# A nanobody against phosphopantothenoylcysteine decarboxylase

The target is an animal phosphopantothenoylcysteine decarboxylase, an enzyme of coenzyme A biosynthesis. The site combines helical surfaces with a strand and neighboring loops, mixing greasy and charged side chains.

Target sequence: MVNVLIGCTGSVATIKLPNLINMLKESHKDLKSNIEVRIVVTEAAKHFISKNELPSNIIVYEDADEWSAWSKRGDPVLHIELGKWAHIFLIAPLDANTLAKISNGYCDNLLTCVARAWERRKPLIFCPAMNSRMYEHPLTSKQICQLKTWGYYLVPVVEKTLMCGDTGTGAMAEINTIVSTVQTFFT

Starting nanobody: QVQLQESGGGLVQAGGSLRLSCAASGTTSGINYMGWYRQAPGKERELVAGIFRSGSTEYADSVKGRFTISRDNAKNTVYLQMNSLKPEDTAVYYCAVMRIEFTRSGDDYDYWGQGTQVTVSS

Modelled complex:
Amino acid sequence: MVNVLIGCTGSVATIKLPNLINMLKESHKDLKSNIEVRIVVTEAAKHFISKNELPSNIIVYEDADEWSAWSKRGDPVLHIELGKWAHIFLIAPLDANTLAKISNGYCDNLLTCVARAWERRKPLIFCPAMNSRMYEHPLTSKQICQLKTWGYYLVPVVEKTLMCGDTGTGAMAEINTIVSTVQTFFT
Amino acid sequence: QVQLQESGGGLVQAGGSLRLSCAASGTTSGINYMGWYRQAPGKERELVAGIFRSGSTEYADSVKGRFTISRDNAKNTVYLQMNSLKPEDTAVYYCAVMRIEFTRSGDDYDYWGQGTQVTVSS
């Protein structure tokens, strides 16, 4: 059993989440391991996807779930429980805002709290997605480099023209490339 | 192989209203983004409004508060309600659809309508 936590952030690439889930779950046919998937979304990701677009058996966590779980003990536990459950943390898409938060240690939402407490011996795979102007900013390469220094695995952006976005380098990697990268960590 | 059928364009007086429709047919599974672009003579094509399968919308600043986009997912149809029309809104309006194919590559495909003329007289 391989437990994959998928984090989605505020990029139009989030609309591909149903396809990503389907291809990840199908990929275990050639492996001896079953795959369980859970989702964590930022508030910005909800612009692009809603729960009713996903299989009903897929658990989707949002910031409100952390707040309601925390209310009586004073300690957040959901982001710790998710980190313990997950064998692999896949952040796809990783927008510029969340890249900045993770690289600088900010953890003001559920997704970034999971990342902040992530056990580095387990794979964290990140798939940046942003418009080309943001991608070409010097901070982007610096922040990507910081995550790589921590031992996190980059799936590089591609050049793509998006109907609902800018043309240029900064689009999320193809789903097949992401799935192939995740599969390298199945044991 | 998405076919787009636009309707609702025409001539209208300034301050008037029009409602554009675009129905998608053919291979409609995986349609997510639907929207409207416009192109005036001598200008670049620009986004007017778009709507995701989630129901979330986006608008050009020039049309906010005057135009409303909506969709009927069961009919694969997108609508643009255009109120308080101005001569500056005169353009060819194009329906635009993005379809995501559920395959290993996750390819996305853009489809464009033939365009419908909207003319706003002063």

Numbering runs sequentially along each chain, without an antibody scheme. All structures and outcomes here are computed, not measured. Each trial mutates the binder's parent sequence, the best design so far.

## Contacts across the three CDRs

Trial 1 puts alanine in place of Ser54 and proline in place of Tyr111. Ser54 hydrogen-bonds to the target's His47 backbone and touches Ile49, while Tyr111 grazes Met163. The variant is predicted to bind far less tightly than its parent. No reliable pose emerges; the missing hydroxyl or a proline-strained backbone could be responsible.

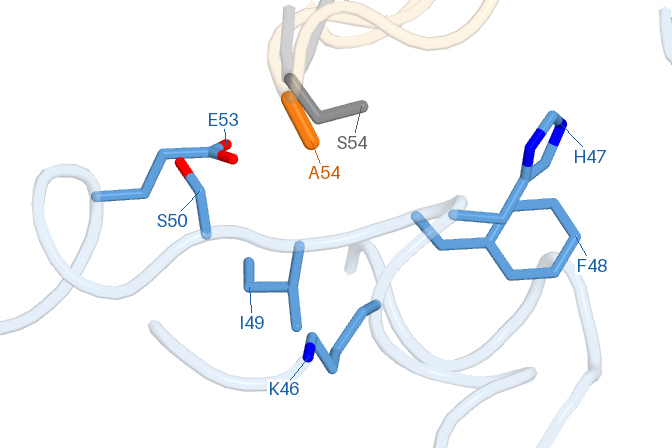
Alanine in place of Ser54, overlaid on the parent pose near target His47 and Ile49, with the old side chain gray, the new orange and the target blue. Throughout, dashed lines are the polar contacts of just the one model drawn; the description keeps to bonds found in a majority of the models.

Trial 2 puts isoleucine in place of Tyr33, which packs against target Met163 and Cys164, and valine in place of Tyr111. Carrying both, the binder is greatly impaired in modelled binding. Its placement is uncertain, and either lost ring might matter.

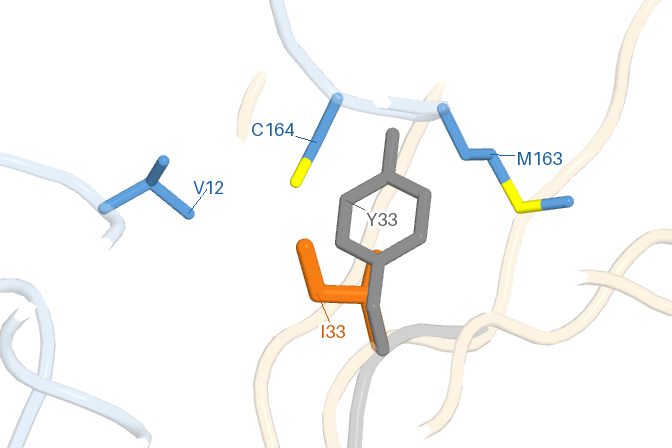
Isoleucine in place of Tyr33, overlaid on the parent pose beside target Met163 and Cys164.

Trial 3 puts isoleucine in place of Arg104, which rests on target Met23 and shares a backbone hydrogen bond with Asn176. Introducing it is expected to lower binding sharply. No pose is trustworthy, suggesting that a greasy side chain alone cannot replace arginine.

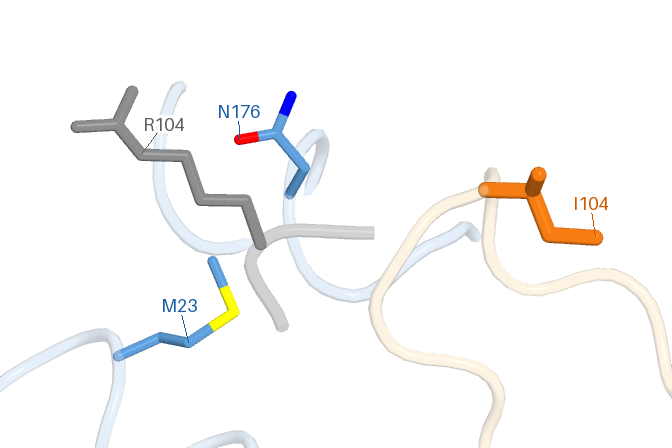
Isoleucine in place of Arg104, overlaid on the parent pose near target Met23 and Asn176.

Trial 4 puts tyrosine in place of Phe52 and arginine in place of Thr57. Phe52 contacts target Val12, Ile15, Phe48 and Cys164; Thr57 skims His47. The prediction is that the pair strengthens binding, and it joins the parent sequence. Tyr52 keeps the ring's contacts except Cys164, and Arg57 remains peripheral, so the contacts leave the gain unexplained.

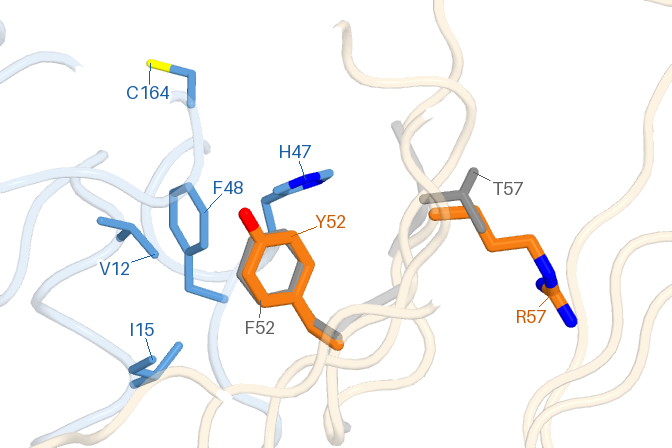
Tyrosine in place of Phe52 and arginine in place of Thr57, with target Val12, Ile15, His47 and Phe48.

## CDR3 along the target helix

Trial 5 puts serine in place of Asn32, which touches target Ile15, and asparagine in place of Ser105, which brushes Ile175 and Asn176. The modelled complex is less tight than the parent's. Ser32 still meets Ile15, and Asn105 grazes Met23 and Asn176. Although some packing is gained elsewhere, binder Phe102 loses target Asn22 and binder Glu44 approaches target Asp166, a possible repulsion.

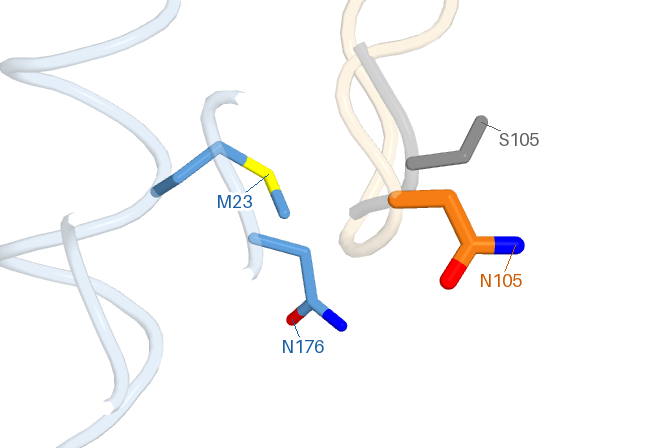
Asparagine in place of Ser105, near target Met23 and Asn176.

Trial 6 puts valine in place of Arg104, still resting on target Met23. With valine, predicted binding is severely impaired. Val104 hardly reaches Met23 or Asn176, and binder Phe102 again loses Asn22. As with isoleucine, arginine's reach or charge is probably missed.

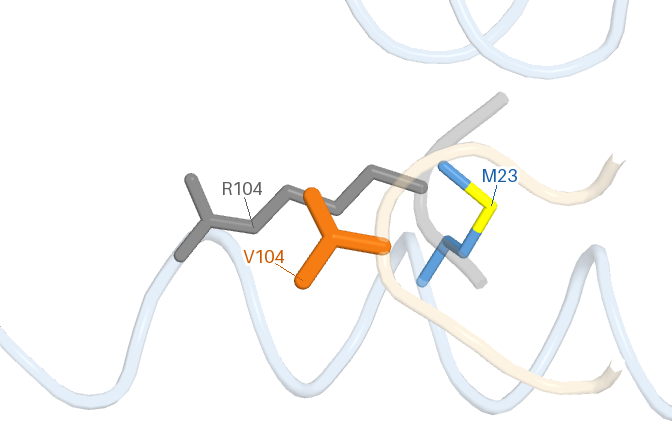
Valine in place of Arg104, beside target Met23.

Trial 7 puts isoleucine in place of Phe102, which lies against target Pro18, Asn19 and Asn22, and tryptophan in place of Arg104, over Met23. These mutations are expected to lower binding greatly. No dependable pose results. Bulk may be no substitute for arginine, though Ile102 could also contribute.

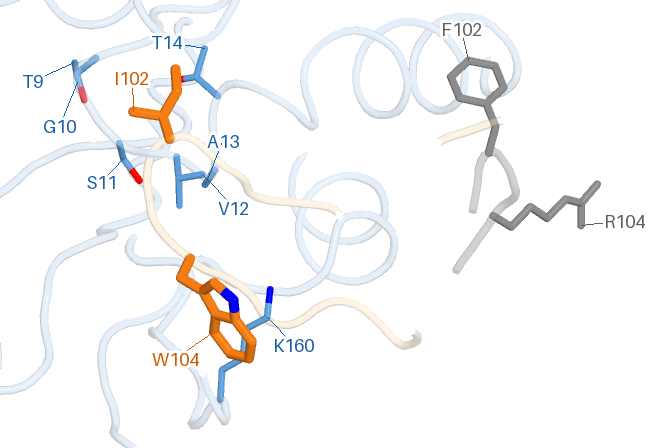
Tryptophan in place of Arg104 and isoleucine in place of Phe102, overlaid on the parent pose, with target Thr9 through Thr14 and Lys160.

Trial 8 puts glycine in place of Ser54, the partner of target His47 and Ile49, and glutamate in place of Arg104, over Met23. The calculation suggests much weaker binding. The pose is unresolved, and either the lost hydroxyl or the reversed charge could explain it.

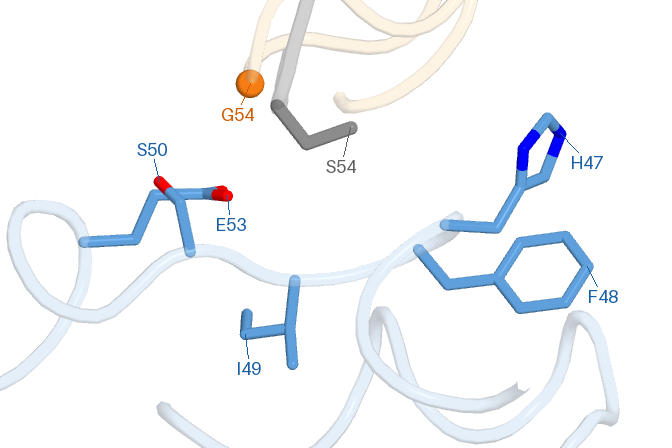
Glycine in place of Ser54, overlaid on the parent pose near target His47 and Ile49.

Trial 9 puts isoleucine in place of Thr103, now only lightly touching target Asn19 and Met23. This complex is predicted to be far looser than the parent's. No convincing pose is found. Such slight contacts explain little, but threonine's hydroxyl may help shape the loop.

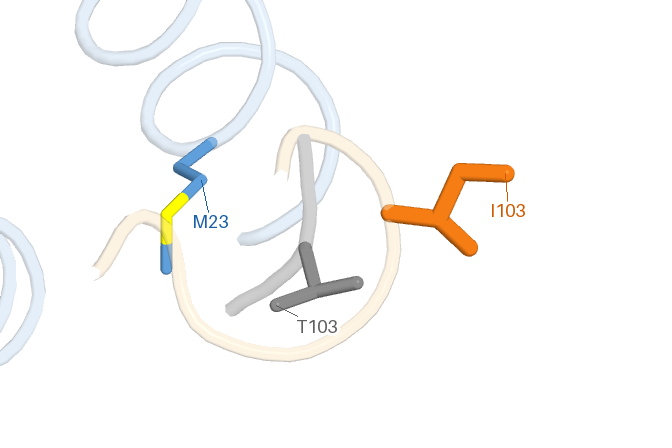
Isoleucine in place of Thr103, near target Met23.

## CDR2 and its surroundings

Trial 10 puts valine in place of Arg57 and alanine in place of Val97, which just graze target His47 and Met163, respectively. Carrying these, the binder is heavily impaired in computed binding. It has no clear pose; perhaps Val97 supports the nanobody's own fold, since the contacts offer no explanation.

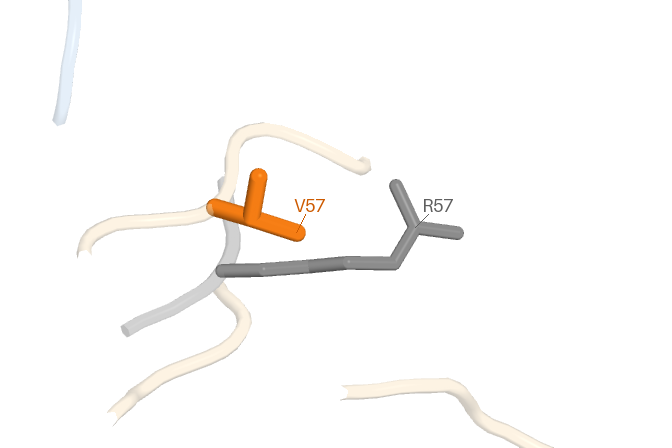
Valine in place of Arg57, with no target residue close enough to draw.

Trial 11 puts serine in place of Tyr52, which covers target Val12, Ile15 and Phe48, and asparagine in place of Arg53, which leans on Glu53. Introducing both is predicted to lower binding steeply. The model cannot place the binder with confidence, plausibly because a hydrophobic patch loses its cover, an acid loses its positive neighbor, or both.

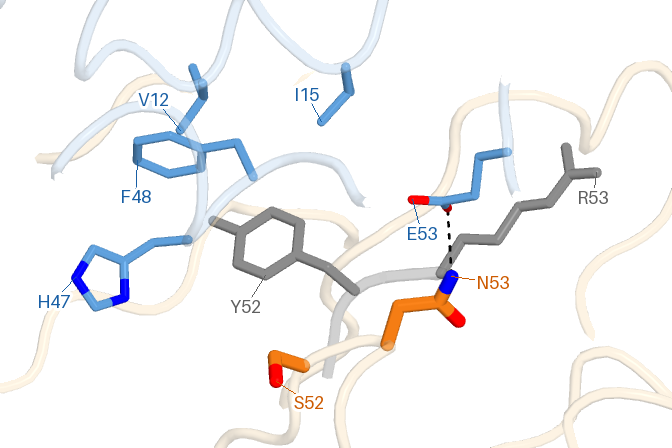
Serine in place of Tyr52 and asparagine in place of Arg53, with target Val12, Ile15, Phe48 and Glu53.

Trial 12 puts lysine in place of Arg53, next to target Glu53. The expectation is stronger binding, and lysine is carried forward. Lys53 keeps that contact, while binder Tyr52 trades Ile15 for His47. A slimmer positive group may let the loop settle better.

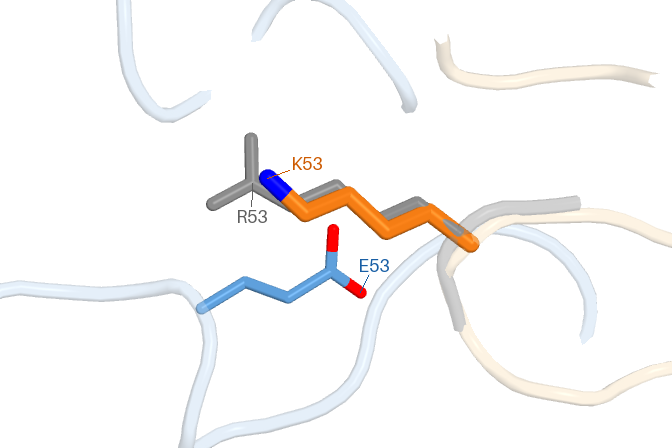
Lysine in place of Arg53, beside target Glu53.

## CDR3 around target Ile15, Lys16 and Met163

Trial 13 puts leucine in place of Met98, which contacts target Ile15, and proline in place of Phe102, which contacts Pro18 and Asn19. The variant is modelled to bind more tightly and becomes the parent sequence. Leu98 sits against Met163, while Pro102 only brushes Asn19. Leucine may fit better, and proline may steady the loop.

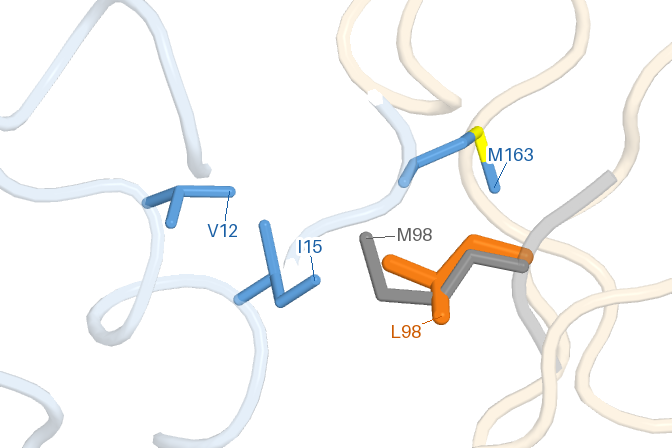
Leucine in place of Met98, among target Val12, Ile15 and Met163.

Trial 14 puts proline in place of both Leu98, against target Met163, and Gly106, which skims Lys16 and Asn19. With these prolines, expected binding is badly impaired. No credible pose remains. Proline restricts the backbone and removes its amide hydrogen, which either position might not tolerate.

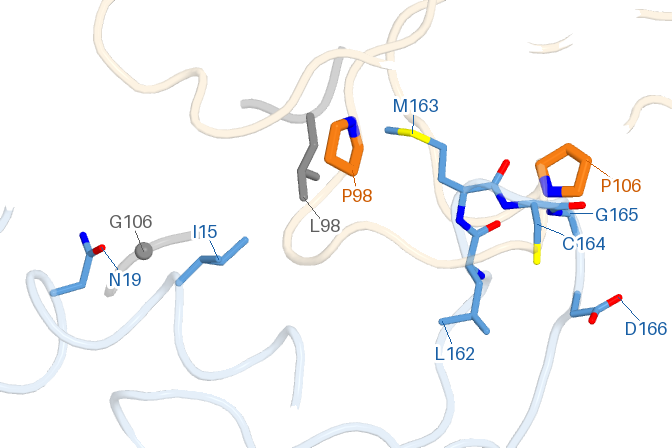
Prolines in place of Leu98 and Gly106, overlaid on the parent pose near target Ile15, Asn19 and Met163.

Trial 15 puts methionine in place of Leu98, the neighbor of target Met163, while retaining Pro102. This reversion is predicted to lower binding greatly. Yet Met98 touches both Ile15 and Met163, and binder Asp107 no longer lies near the like-charged target Glu174. The contacts do not explain the loss, but this single mutation shows that leucine is favored when Pro102 is present.

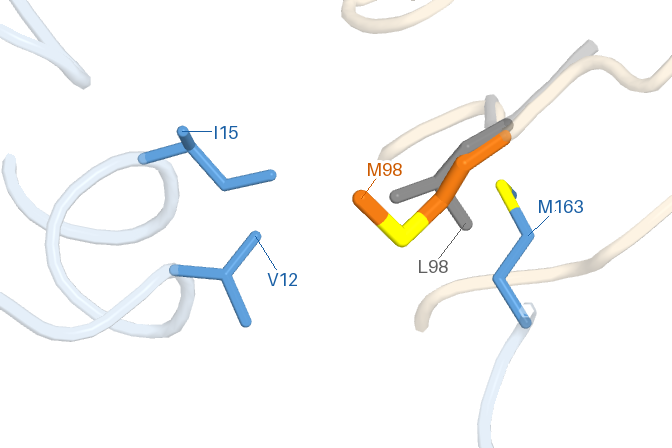
Methionine in place of Leu98, among target Val12, Ile15 and Met163.

Trial 16 puts arginine in place of Asp108, which forms salt bridges with target Lys16 and Lys160. The model indicates that this greatly weakens binding. It yields no reliable pose, probably because attraction to the lysines turns into repulsion.

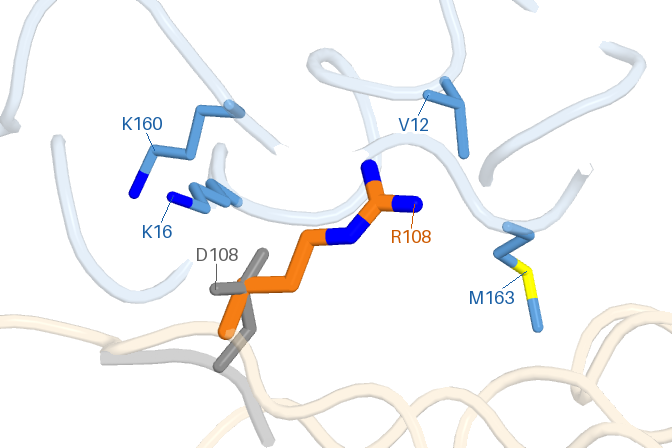
Arginine in place of Asp108, overlaid on the parent pose near target Lys16 and Lys160.

## CDR2 beside target His47

Trial 17 puts glycine in place of Ser56, which touches target His47 and hydrogen-bonds to its backbone. The complex is predicted to be tighter than the parent's, and glycine stays. Gly56 scarcely meets His47, but binder Ser54 gains packing against Phe48 and binder Gly106 gains a backbone hydrogen bond to Lys16. Binder Asp107 also loses its proximity to Glu174. Glycine's flexibility may permit better seating, outweighing the lost bond.

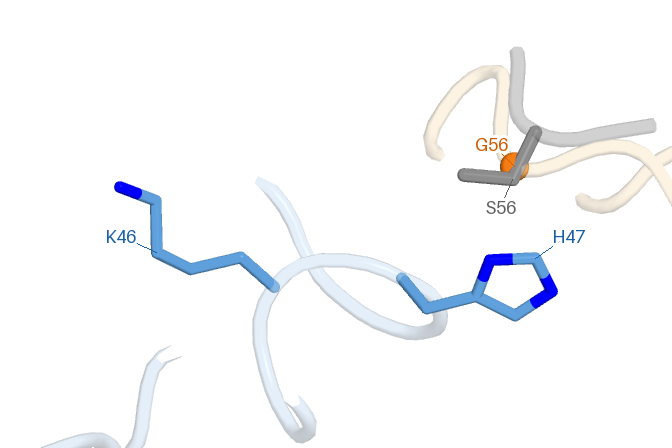
Glycine in place of Ser56, beside target Lys46 and His47.

## The interface as a whole

The best design carries the mutations Tyr52, Lys53, Gly56, Arg57, Leu98 and Pro102. It has a confidently modelled interface and far better predicted binding than the starting nanobody.

Final sequence: QVQLQESGGGLVQAGGSLRLSCAASGTTSGINYMGWYRQAPGKERELVAGIYKSGGREYADSVKGRFTISRDNAKNTVYLQMNSLKPEDTAVYYCAVLRIEPTRSGDDYDYWGQGTQVTVSS

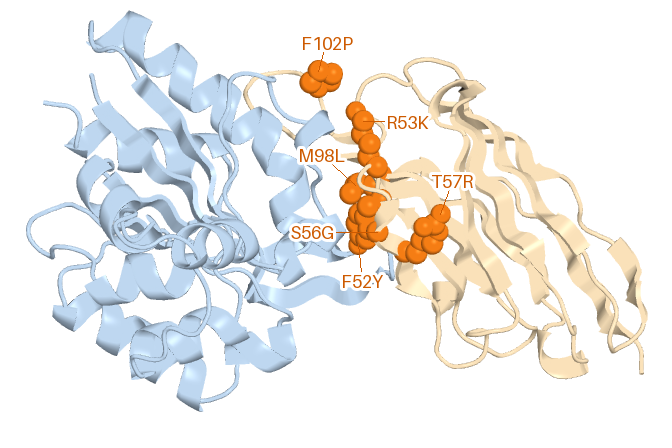
The final complex, with the target pale blue, the binder pale orange and the mutated side chains as orange spheres.

The predictions favor hydrophobic cover for two target patches. Val12, Ile15 and Phe48 take an aromatic ring, binder Tyr52. Met163 is surrounded by binder Tyr33, Tyr37, Ala96, Asp110 and Trp112, and leucine is preferred to methionine at nearby position 98 alongside Pro102.

Around these patches, they favor complementary charges: binder Asp108 for target Lys16 and Lys160, Lys53 beside Glu53, and Arg104 over Met23, where it now forms a salt bridge with Glu26. Binder Ser54 keeps its hydrogen bond to the His47 backbone, glycine suits position 56, and the CDR3 backbone bonds to target Lys16 and Asn19.

The clearest things to avoid are a positive charge at binder position 108, branched hydrophobic residues at 104 and isoleucine at 103. Removing the rings at 33, 52 or 111, losing Ser54's hydroxyl, or placing proline at 98, 106 or 111 also looks risky, although those mutations appear only in pairs.